How does a binder grip a surface that is greasy in one place and charged right beside it? This site on a nuclear transport factor 2 family protein from a Chloroflexota bacterium mixes aromatic and aliphatic side chains with loops bearing arginines and acids. A nanobody has to cover the nonpolar groups without leaving the polar ones stripped of water and short of partners. All structures and binding outcomes here are computed, and none is measured.

The target sequence: MPTDEELITSVVRDYYEGWYDADTDRMERALHADLVKRSSARDQGATLSFITKQQMVEYTGKGEGKEDGADRALDIDIQDLSGSIASVTVRTPVYDEYLHLVRTPDGWKIANALFRPLRTG

The starting nanobody: QVQLVETGGGLVQAGGSLRLSCATSGFTFGFYEQGWYRQAPGKERELVASITTNDKTNYADSVKGRFTISRDNAKNTISLEMNSLKPDDTAVYYCNIRSLLVPNNENWGQGTQVTVSS

Predicted starting complex, target first:
Amino acid sequence: MPTDEELITSVVRDYYEGWYDADTDRMERALHADLVKRSSARDQGATLSFITKQQMVEYTGKGEGKEDGADRALDIDIQDLSGSIASVTVRTPVYDEYLHLVRTPDGWKIANALFRPLRTG
Amino acid sequence: QVQLVETGGGLVQAGGSLRLSCATSGFTFGFYEQGWYRQAPGKERELVASITTNDKTNYADSVKGRFTISRDNAKNTISLEMNSLKPDDTAVYYCNIRSLLVPNNENWGQGTQVTVSS
């Protein structure tokens, strides 16, 4: 009986908290197998890097994102929900990220991500 | 621990060629973007060439068509092939890696001098 909004929020929390906790099960659960995740590279958008689900799960398991402090704060804002797709903005002290989610037989999954890291110093 | 060591700098006449190499250790290539920067006397450090985790390359306009970045993940090396060198290419060249996903996770080599005489 959770709403789609509650389910979407739970998936986004699995994604970020999975990253911060090095929790590969949460990361695996949050991401669609066909994920396209991109960021602007150091060339200010002249190229885009991309990261696959397999890479995100691997990097999560290696603890690359581990964070136990105030930088874990999450501001999750569902911008739009249209049937089986949703648009979400996430803001943290260290990332801005735009997400697209899709409803699948196995639940809501993150299908696209576009993010930028923020400078903290 | 992450280590980056540049080699291959030196003195060369204008029109000549050099190949810079950066031996790397202590990180996983697939998580980091790699690049070459340079800093001429009295100028700010500038990006020369970069390569993403997906092998996409980008070059400063001043070096396009003359410089080629490459990497060999099996040998943990990042290379910069420099052709048709000009006096304006004179600088200290630095190898760099930067985490794609973790802010402020960036590492630099000590630099290697390239001097192009006219």
């Amino acid at each position: 009986m959770p709403t789609d909004e509650e389910l979407i929020t739970s998936v986004v929390r699995d994604y970020y908290e999975g990253w911060y906790d090095a929790d590969t099960d949460r990361m695996e659960r949050a991401l669609h197998a066909d994920l396209v995740k991109r960021s602007s590279a150091r060339d200010q958008g002249a190229t885009l890097s991309f990261i696959t689900k397999q890479q995100m799960v691997e990097y999560t398991g290696k603890g690359e994102g581990k964070e136990d402090g105030a930088d874990r704060a999450l501001d999750i804002d569902i911008q739009d929900l249209s049937g089986s797709i949703a648009s979400v903005t996430v803001r943290t002290p260290v990332y801005d990220e735009y997400l697209h989610l899709v409803r699948t037989p196995d639940g809501w999954k993150i299908a696209n991500a576009l993010f930028r890291p923020l400078r903290t110093g | 621990q992450v280590q980056l060591v540049e080699t291959g700098g030196g003195l060369v006449q204008a029109g000549g060629s050099l190949r810079l190499s950066c031996a790397t250790s202590g990180f996983t290539f697939g998580f980091y973007e790699q690049g070459w920067y340079r800093q001429a006397p009295g100028k700010e450090r500038e990006l020369v060439a970069s390569i993403t985790t997906n092998d996409k390359t980008n070059y400063a306009d001043s070096v396009k068509g003359r410089f080629t970045i490459s990497r060999d993940n099996a040998k943990n090396t990042i290379s910069l092939e420099m052709n048709s060198l000009k006096p304006d290419d004179t600088a200290v060249y630095y190898c760099n890696i930067r985490s794609l996903l973790v802010p402020n996770n960036e590492n630099w080599g000590q630099g290697t001098q390239v001097t192009v005489s006219s």

Residues are numbered sequentially along each chain, not by an antibody scheme. Each design modifies the parent, meaning the best nanobody so far.

What do two tyrosines, N58Y and L100Y, do to the starting nanobody?

Result: The design ranks lower. In the parent, N58 hydrogen-bonds to target D43 and L100 rests against target S49 and I51. The variant cannot be placed reliably, so crowding by either ring is only a guess.

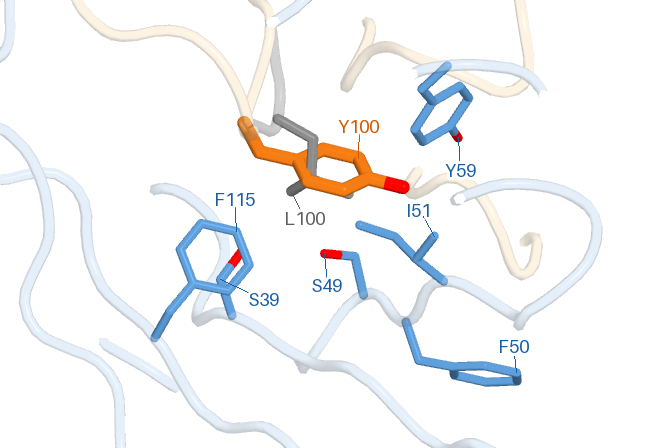
L100Y, with the old side chain gray, the new one orange, and target residues including S49 and I51 blue. Each close-up shows one of several predicted models, with close polar atoms joined by dashes; a bond that most other predictions lack is treated as absent in the text.

What about the small hydroxyl side chains of T57S and L100T?

Result: The ranking is about level, and the parent stays. Binder position 57 has little contact to lose. T100 gives up target S49 and I51 and only grazes S39, F115 and P117.

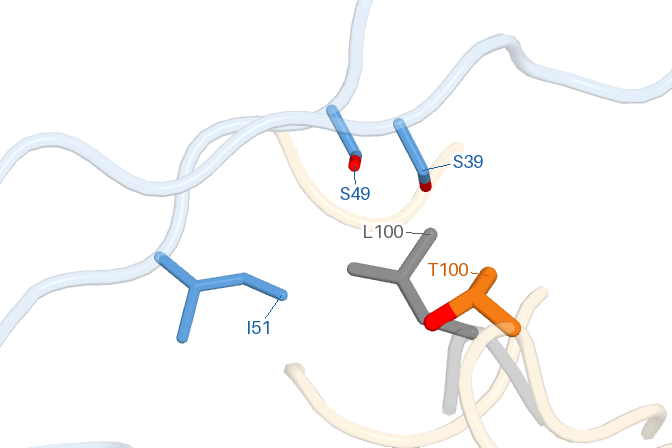
L100T beside target S39, S49 and I51.

How do the basic replacements N54R, R98K and N104R fare?

Result: They underperform badly in silico, with no dependable binding geometry. The parent's N54 and N104 hydrogen-bond to the target's F50 backbone and T120, respectively. Extra positive charge may suit a site bearing R42 and R119 poorly.

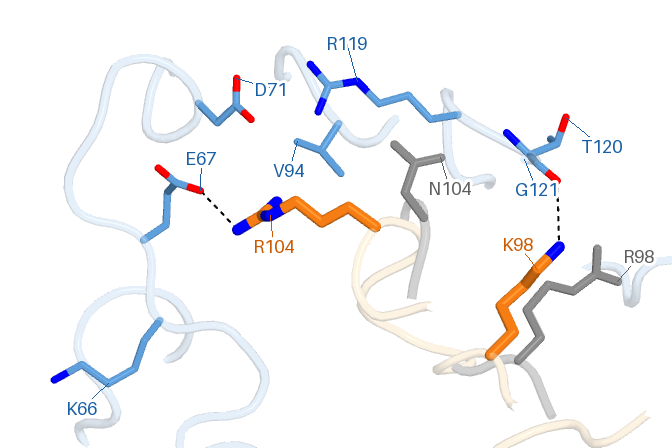
N104R and R98K, with target residues including R119, T120 and G121.

What happens with N54Q and R98F?

Result: This is a poorer predicted binder. Phenylalanine removes a positive charge near target R42 and R119, while glutamine lengthens the side chain that reaches the target's F50 backbone. The model is too uncertain to separate their effects.

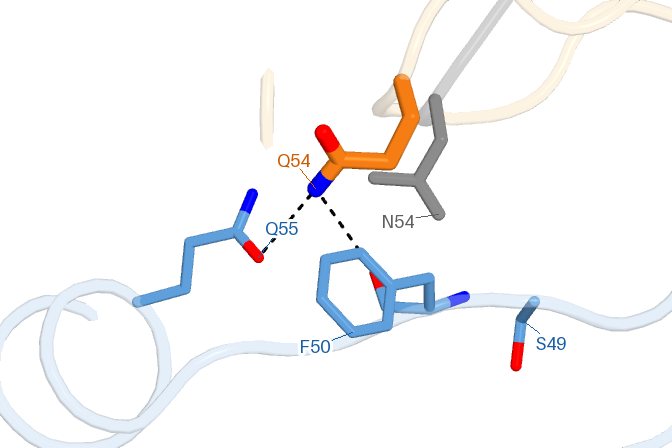
N54Q near target S49, F50 and Q55.

And F31L, N54R and L101A together?

Result: The combination is computed to be unfavorable. The parent's F31 covers target W19, Y59 and E64, and its L101 nestles among target W19, I51, M56 and F115. Shrinking both plausibly sacrifices nonpolar contact, though no trustworthy structure emerges.

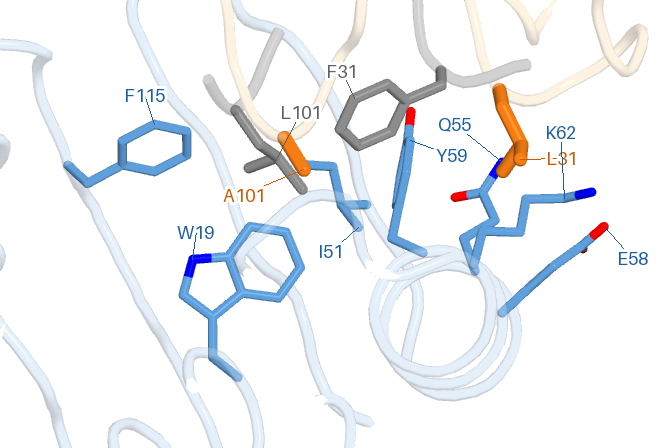
L101A and F31L, with target residues including W19, I51, Y59 and F115.

Where do N58L, L101R and P103V lead?

Result: The design ranks lower, and its placement is unresolved. Leucine cannot keep the side-chain hydrogen bond to target D43, arginine brings charge to a hydrophobic position, and valine replaces a proline lying against target V94, Y95 and P117. Any of these could contribute.

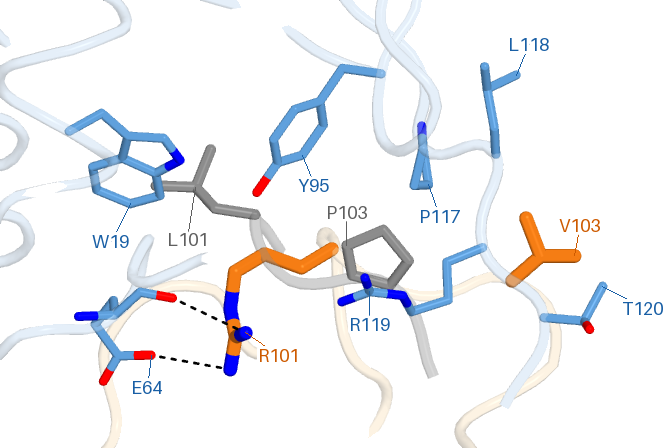
L101R and P103V, with target residues including W19, Y95 and P117.

How does the set F29Y, N54D and R98Y compare?

Result: It outperforms the parent in silico and takes its place. Y29 reaches target E64, where F29 had no stable contact. D54 keeps the hydrogen bond to the target's F50 backbone, and Y98 lies against target R42 without arginine's like charge. Reduced repulsion may help, although binder E33 loses its salt bridge to that same arginine.

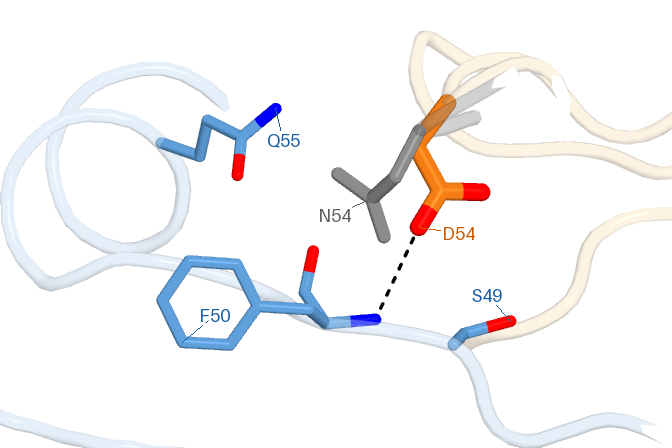
N54D beside target S49, F50 and Q55.

What does L100T do alone in this parent?

Result: It is predicted to destabilize the complex greatly. Where leucine only brushes the target, threonine hydrogen-bonds to S39 and contacts F115 and P117. However, binder Y29 and G30 lose target E64, and binder F31 loses target S49. The local gain may come at CDR1's expense.

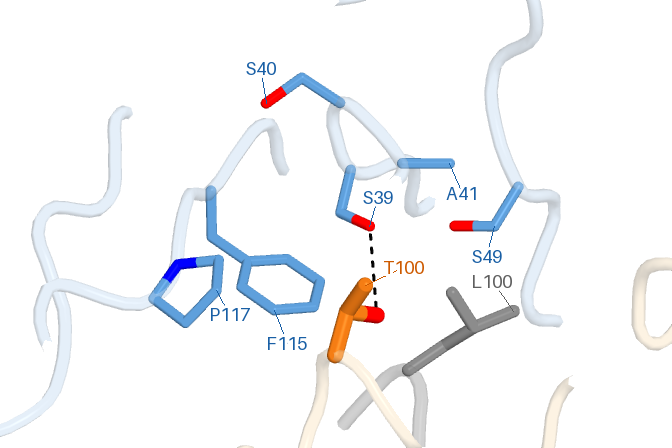
L100T among target residues including S39, F115 and P117.

What follows from K56Y in CDR2?

Result: The design ranks far lower. K56 touches target T47 and hydrogen-bonds to the L48 backbone. Tyrosine keeps T47 and adds target R42, but drops that bond. The nanobody shifts and its D54 loses the target's F50 backbone, suggesting that lysine helps hold CDR2 in register.

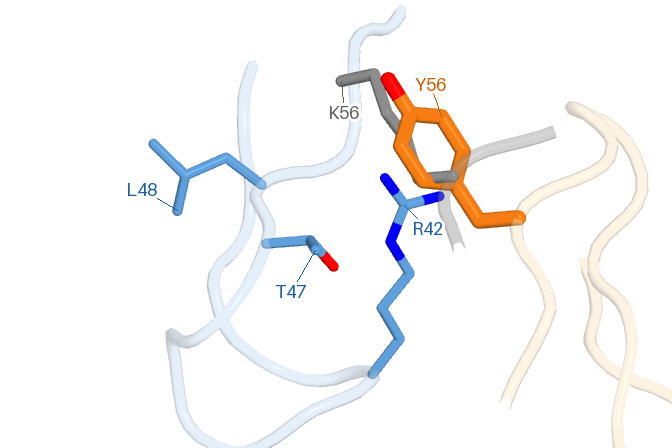
K56Y with target R42, T47 and L48.

How do Y29H and Y98E perform?

Result: They make a much poorer predicted binder. Both tyrosines go, one from against target E64 and the other from against R42. An acid might seem a natural partner for arginine, but no reliable arrangement is found.

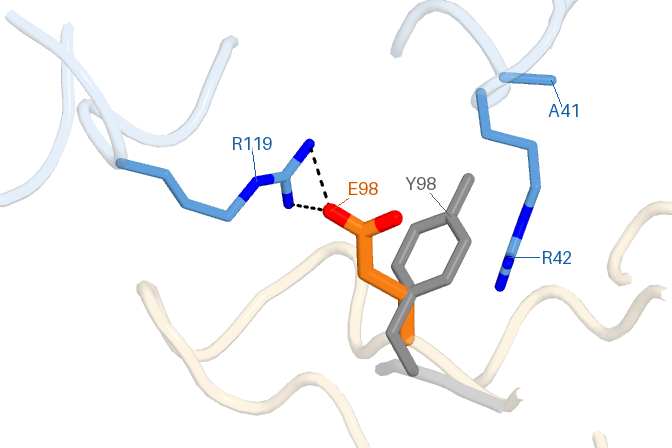
Y98E near target A41, R42 and R119.

What is the effect of N105G in CDR3?

Result: It is computed to be highly unfavorable. N105 has no persistent target contact, so contacts do not explain this, and the variant's position is uncertain. Glycine may make the loop too flexible.

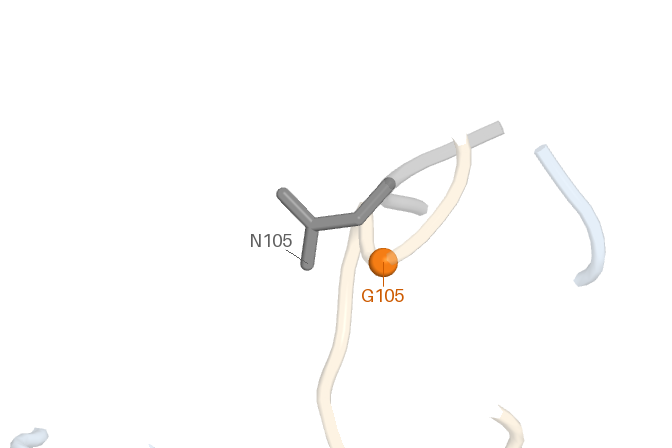
N105G, with no target residue close enough to draw.

What comes of combining F31L, N58Y and P103Y?

Result: The design underperforms in silico. Y103 contacts target D43, P117 and T120 and forms backbone hydrogen bonds with R119 and G121, while Y58 meets target A46. But the nanobody moves, L31 lacks phenylalanine's contacts with target S49, I51 and Q55, and binder G30 loses its backbone bonds. The gains apparently fail to cover the losses.

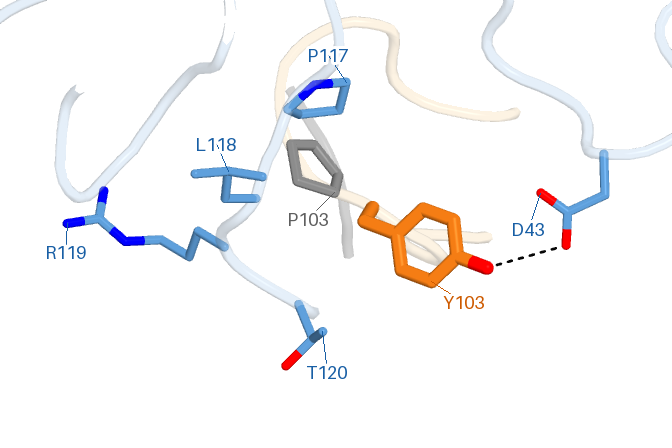
P103Y, with the old binder laid onto the new pose, near target D43, P117, R119 and T120.

What about E33V with T53S?

Result: The pair ranks higher and is carried forward. E33 has no lasting target contact in this parent, whereas valine settles against target A41. Binder position 53 stays out of steady contact. Elsewhere, D54 gains a hydrogen bond to target S49, and Y98 one to the target's R42 backbone. Trading an idle charge for nonpolar contact is a plausible reason, though neither replacement is tested alone.

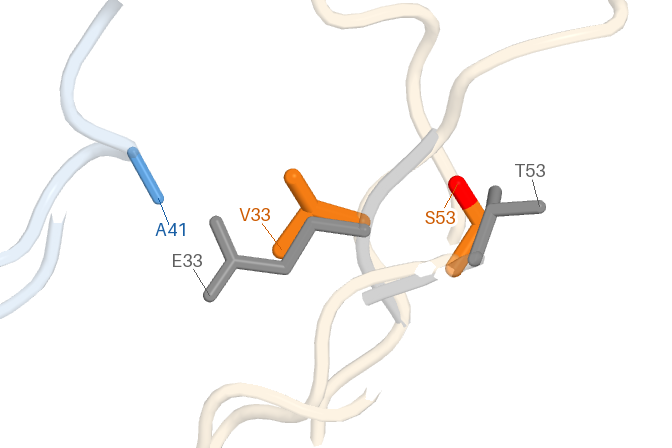
E33V and T53S, with target A41.

How does N104S fare?

Result: It is predicted to stabilize the complex and joins the parent. Asparagine skims target R119, T120 and G121, and serine skims only R119. Neighboring binder P103 gains contact with target P117 and loses V94. These modest changes offer no clear explanation.

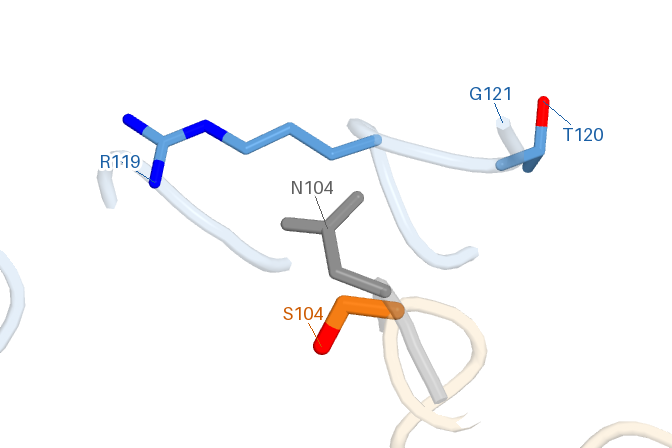
N104S beside target R119, T120 and G121.

What happens when L101V swaps one aliphatic side chain for another?

Result: The design ranks far lower. Valine keeps target W19 and F115 and the backbone hydrogen bond to Y95, but no longer reaches I51, M56 or Y59. Leucine's extra carbon appears necessary to fill this hydrophobic patch.

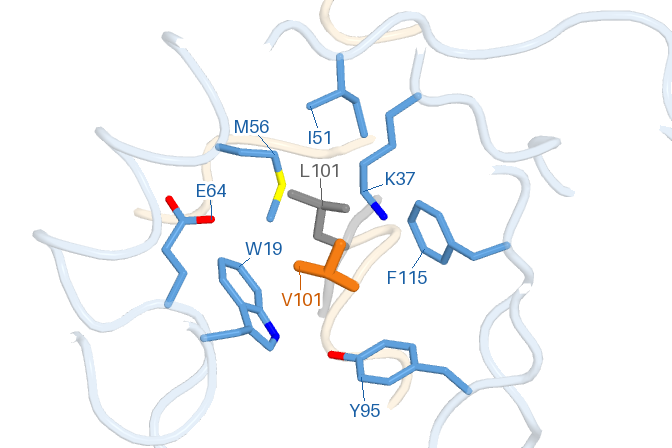
L101V among target residues including W19, I51, M56 and F115.

Where do G30L, K56N and E106G leave the design?

Result: It underperforms severely in silico, without a credible docked structure. All three positions make polar contacts in the parent: G30 with target Y59 and E64, K56 with the target's L48 backbone, and E106 through a salt bridge with target R42. Their shares of the loss cannot be separated here.

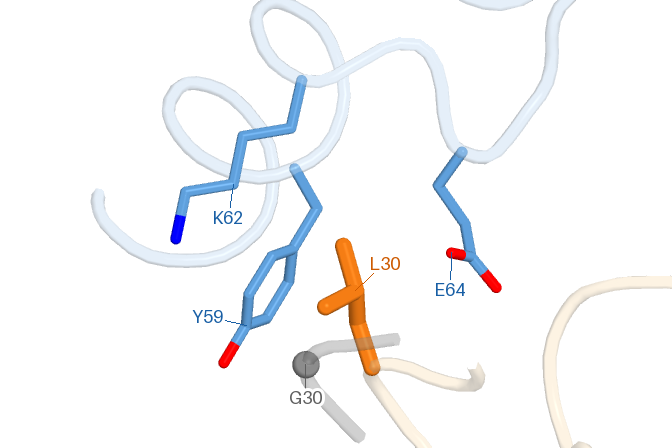
G30L near target Y59, K62 and E64.

What does restoring asparagine with D54N do?

Result: The reversal is computed to be unfavorable. Asparagine retains the bond to the target's F50 backbone but loses the hydrogen bond to S49. Since the side chains are similar in size, aspartate's advantage in this parent probably lies in its charge and hydrogen bonding.

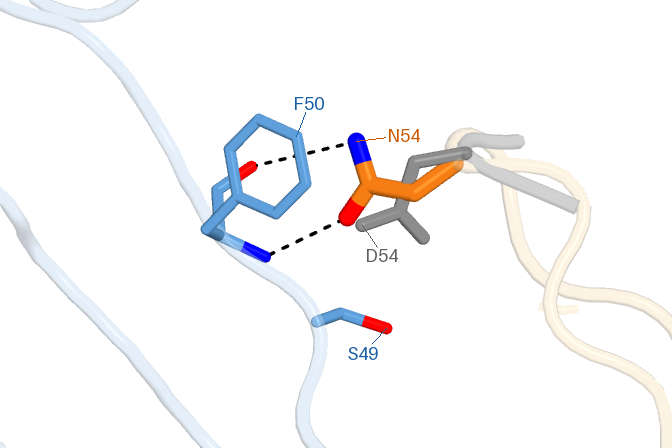
D54N with target S49 and F50.

And G30L by itself?

Result: It gives a far poorer predicted binder. Leucine touches target Y59, but glycine's backbone hydrogen bonds to Y59 and E64 disappear, as does binder T28's bond to target K62. Glycine may allow a backbone shape or close approach that leucine cannot.

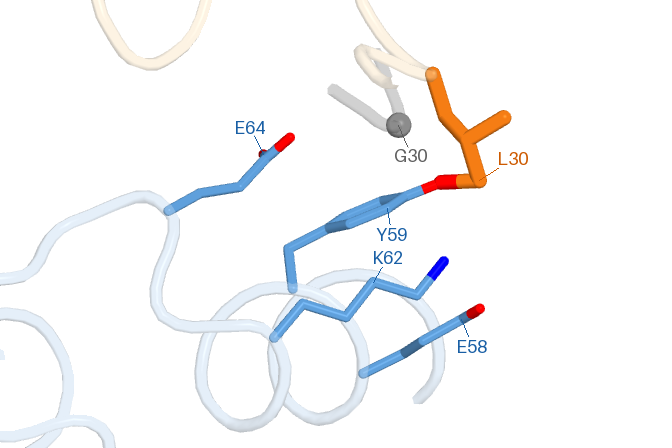
G30L with target E58, Y59, K62 and E64.

How do the charged replacements Y29K and Y98E compare with the parent?

Result: They rank much lower. K29 still contacts target E64, and E98 forms a salt bridge with target R42. Yet tyrosine's bond to the R42 backbone goes, binder V33 leaves target A41, and binder L101 leaves target Y59. Pairing charges may not repay the cost of taking them out of water.

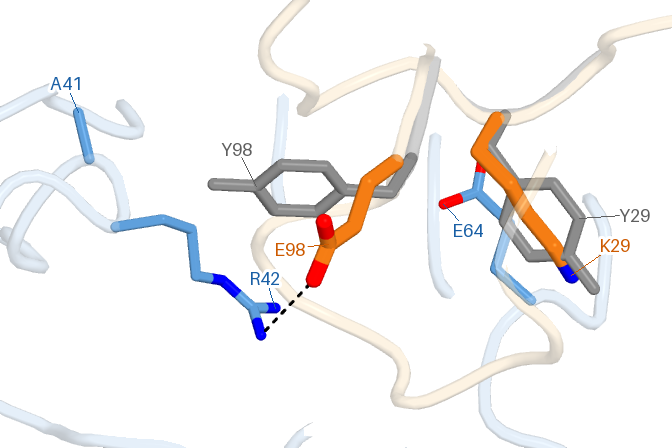
Y98E and Y29K, with target A41, R42 and E64.

The best design overall carries F29Y, E33V, T53S, N54D, R98Y and N104S. It ranks far above the start, and its interface is predicted with confidence.

Its sequence: QVQLVETGGGLVQAGGSLRLSCATSGFTYGFYVQGWYRQAPGKERELVASITSDDKTNYADSVKGRFTISRDNAKNTISLEMNSLKPDDTAVYYCNIYSLLVPSNENWGQGTQVTVSS

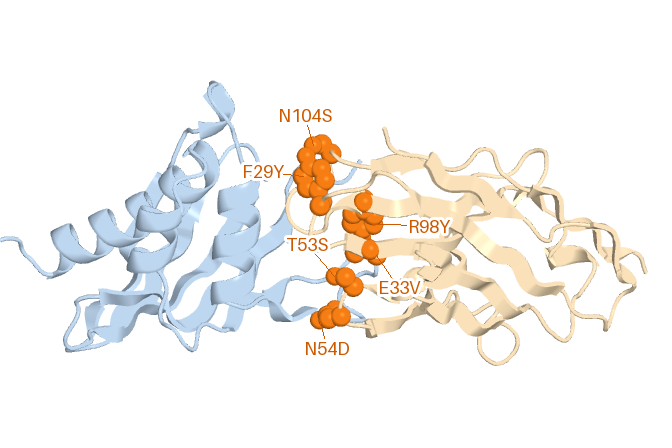
The final complex, with the target pale blue, the binder pale orange, and side chains that differ from the start as orange spheres.

The predictions favor a leucine at binder position 101, long enough to span target W19, I51, M56, Y59 and F115. In CDR1, they favor glycine at 30 for backbone bonds to target Y59 and E64, and the best design flanks it with aromatic Y29 and F31. In CDR2, they prefer aspartate at 54 and lysine at 56, which hydrogen-bond along target L48 to F50. Around target A41 and R42, the favored arrangement has a small nonpolar V33, a neutral aromatic Y98 and an acidic E106, although none of these is tested alone. Serine is preferred to asparagine at binder position 104.

The same predictions argue against shortening binder L101, or placing leucine at 30, tyrosine at 56 or glycine at 105. Both designs with glutamate at 98 fare badly, and threonine at 100 ranges from neutral to very costly depending on the surrounding sequence. A new hydrogen bond or salt bridge seems worth little here if it unsettles the contacts that the other loops already make.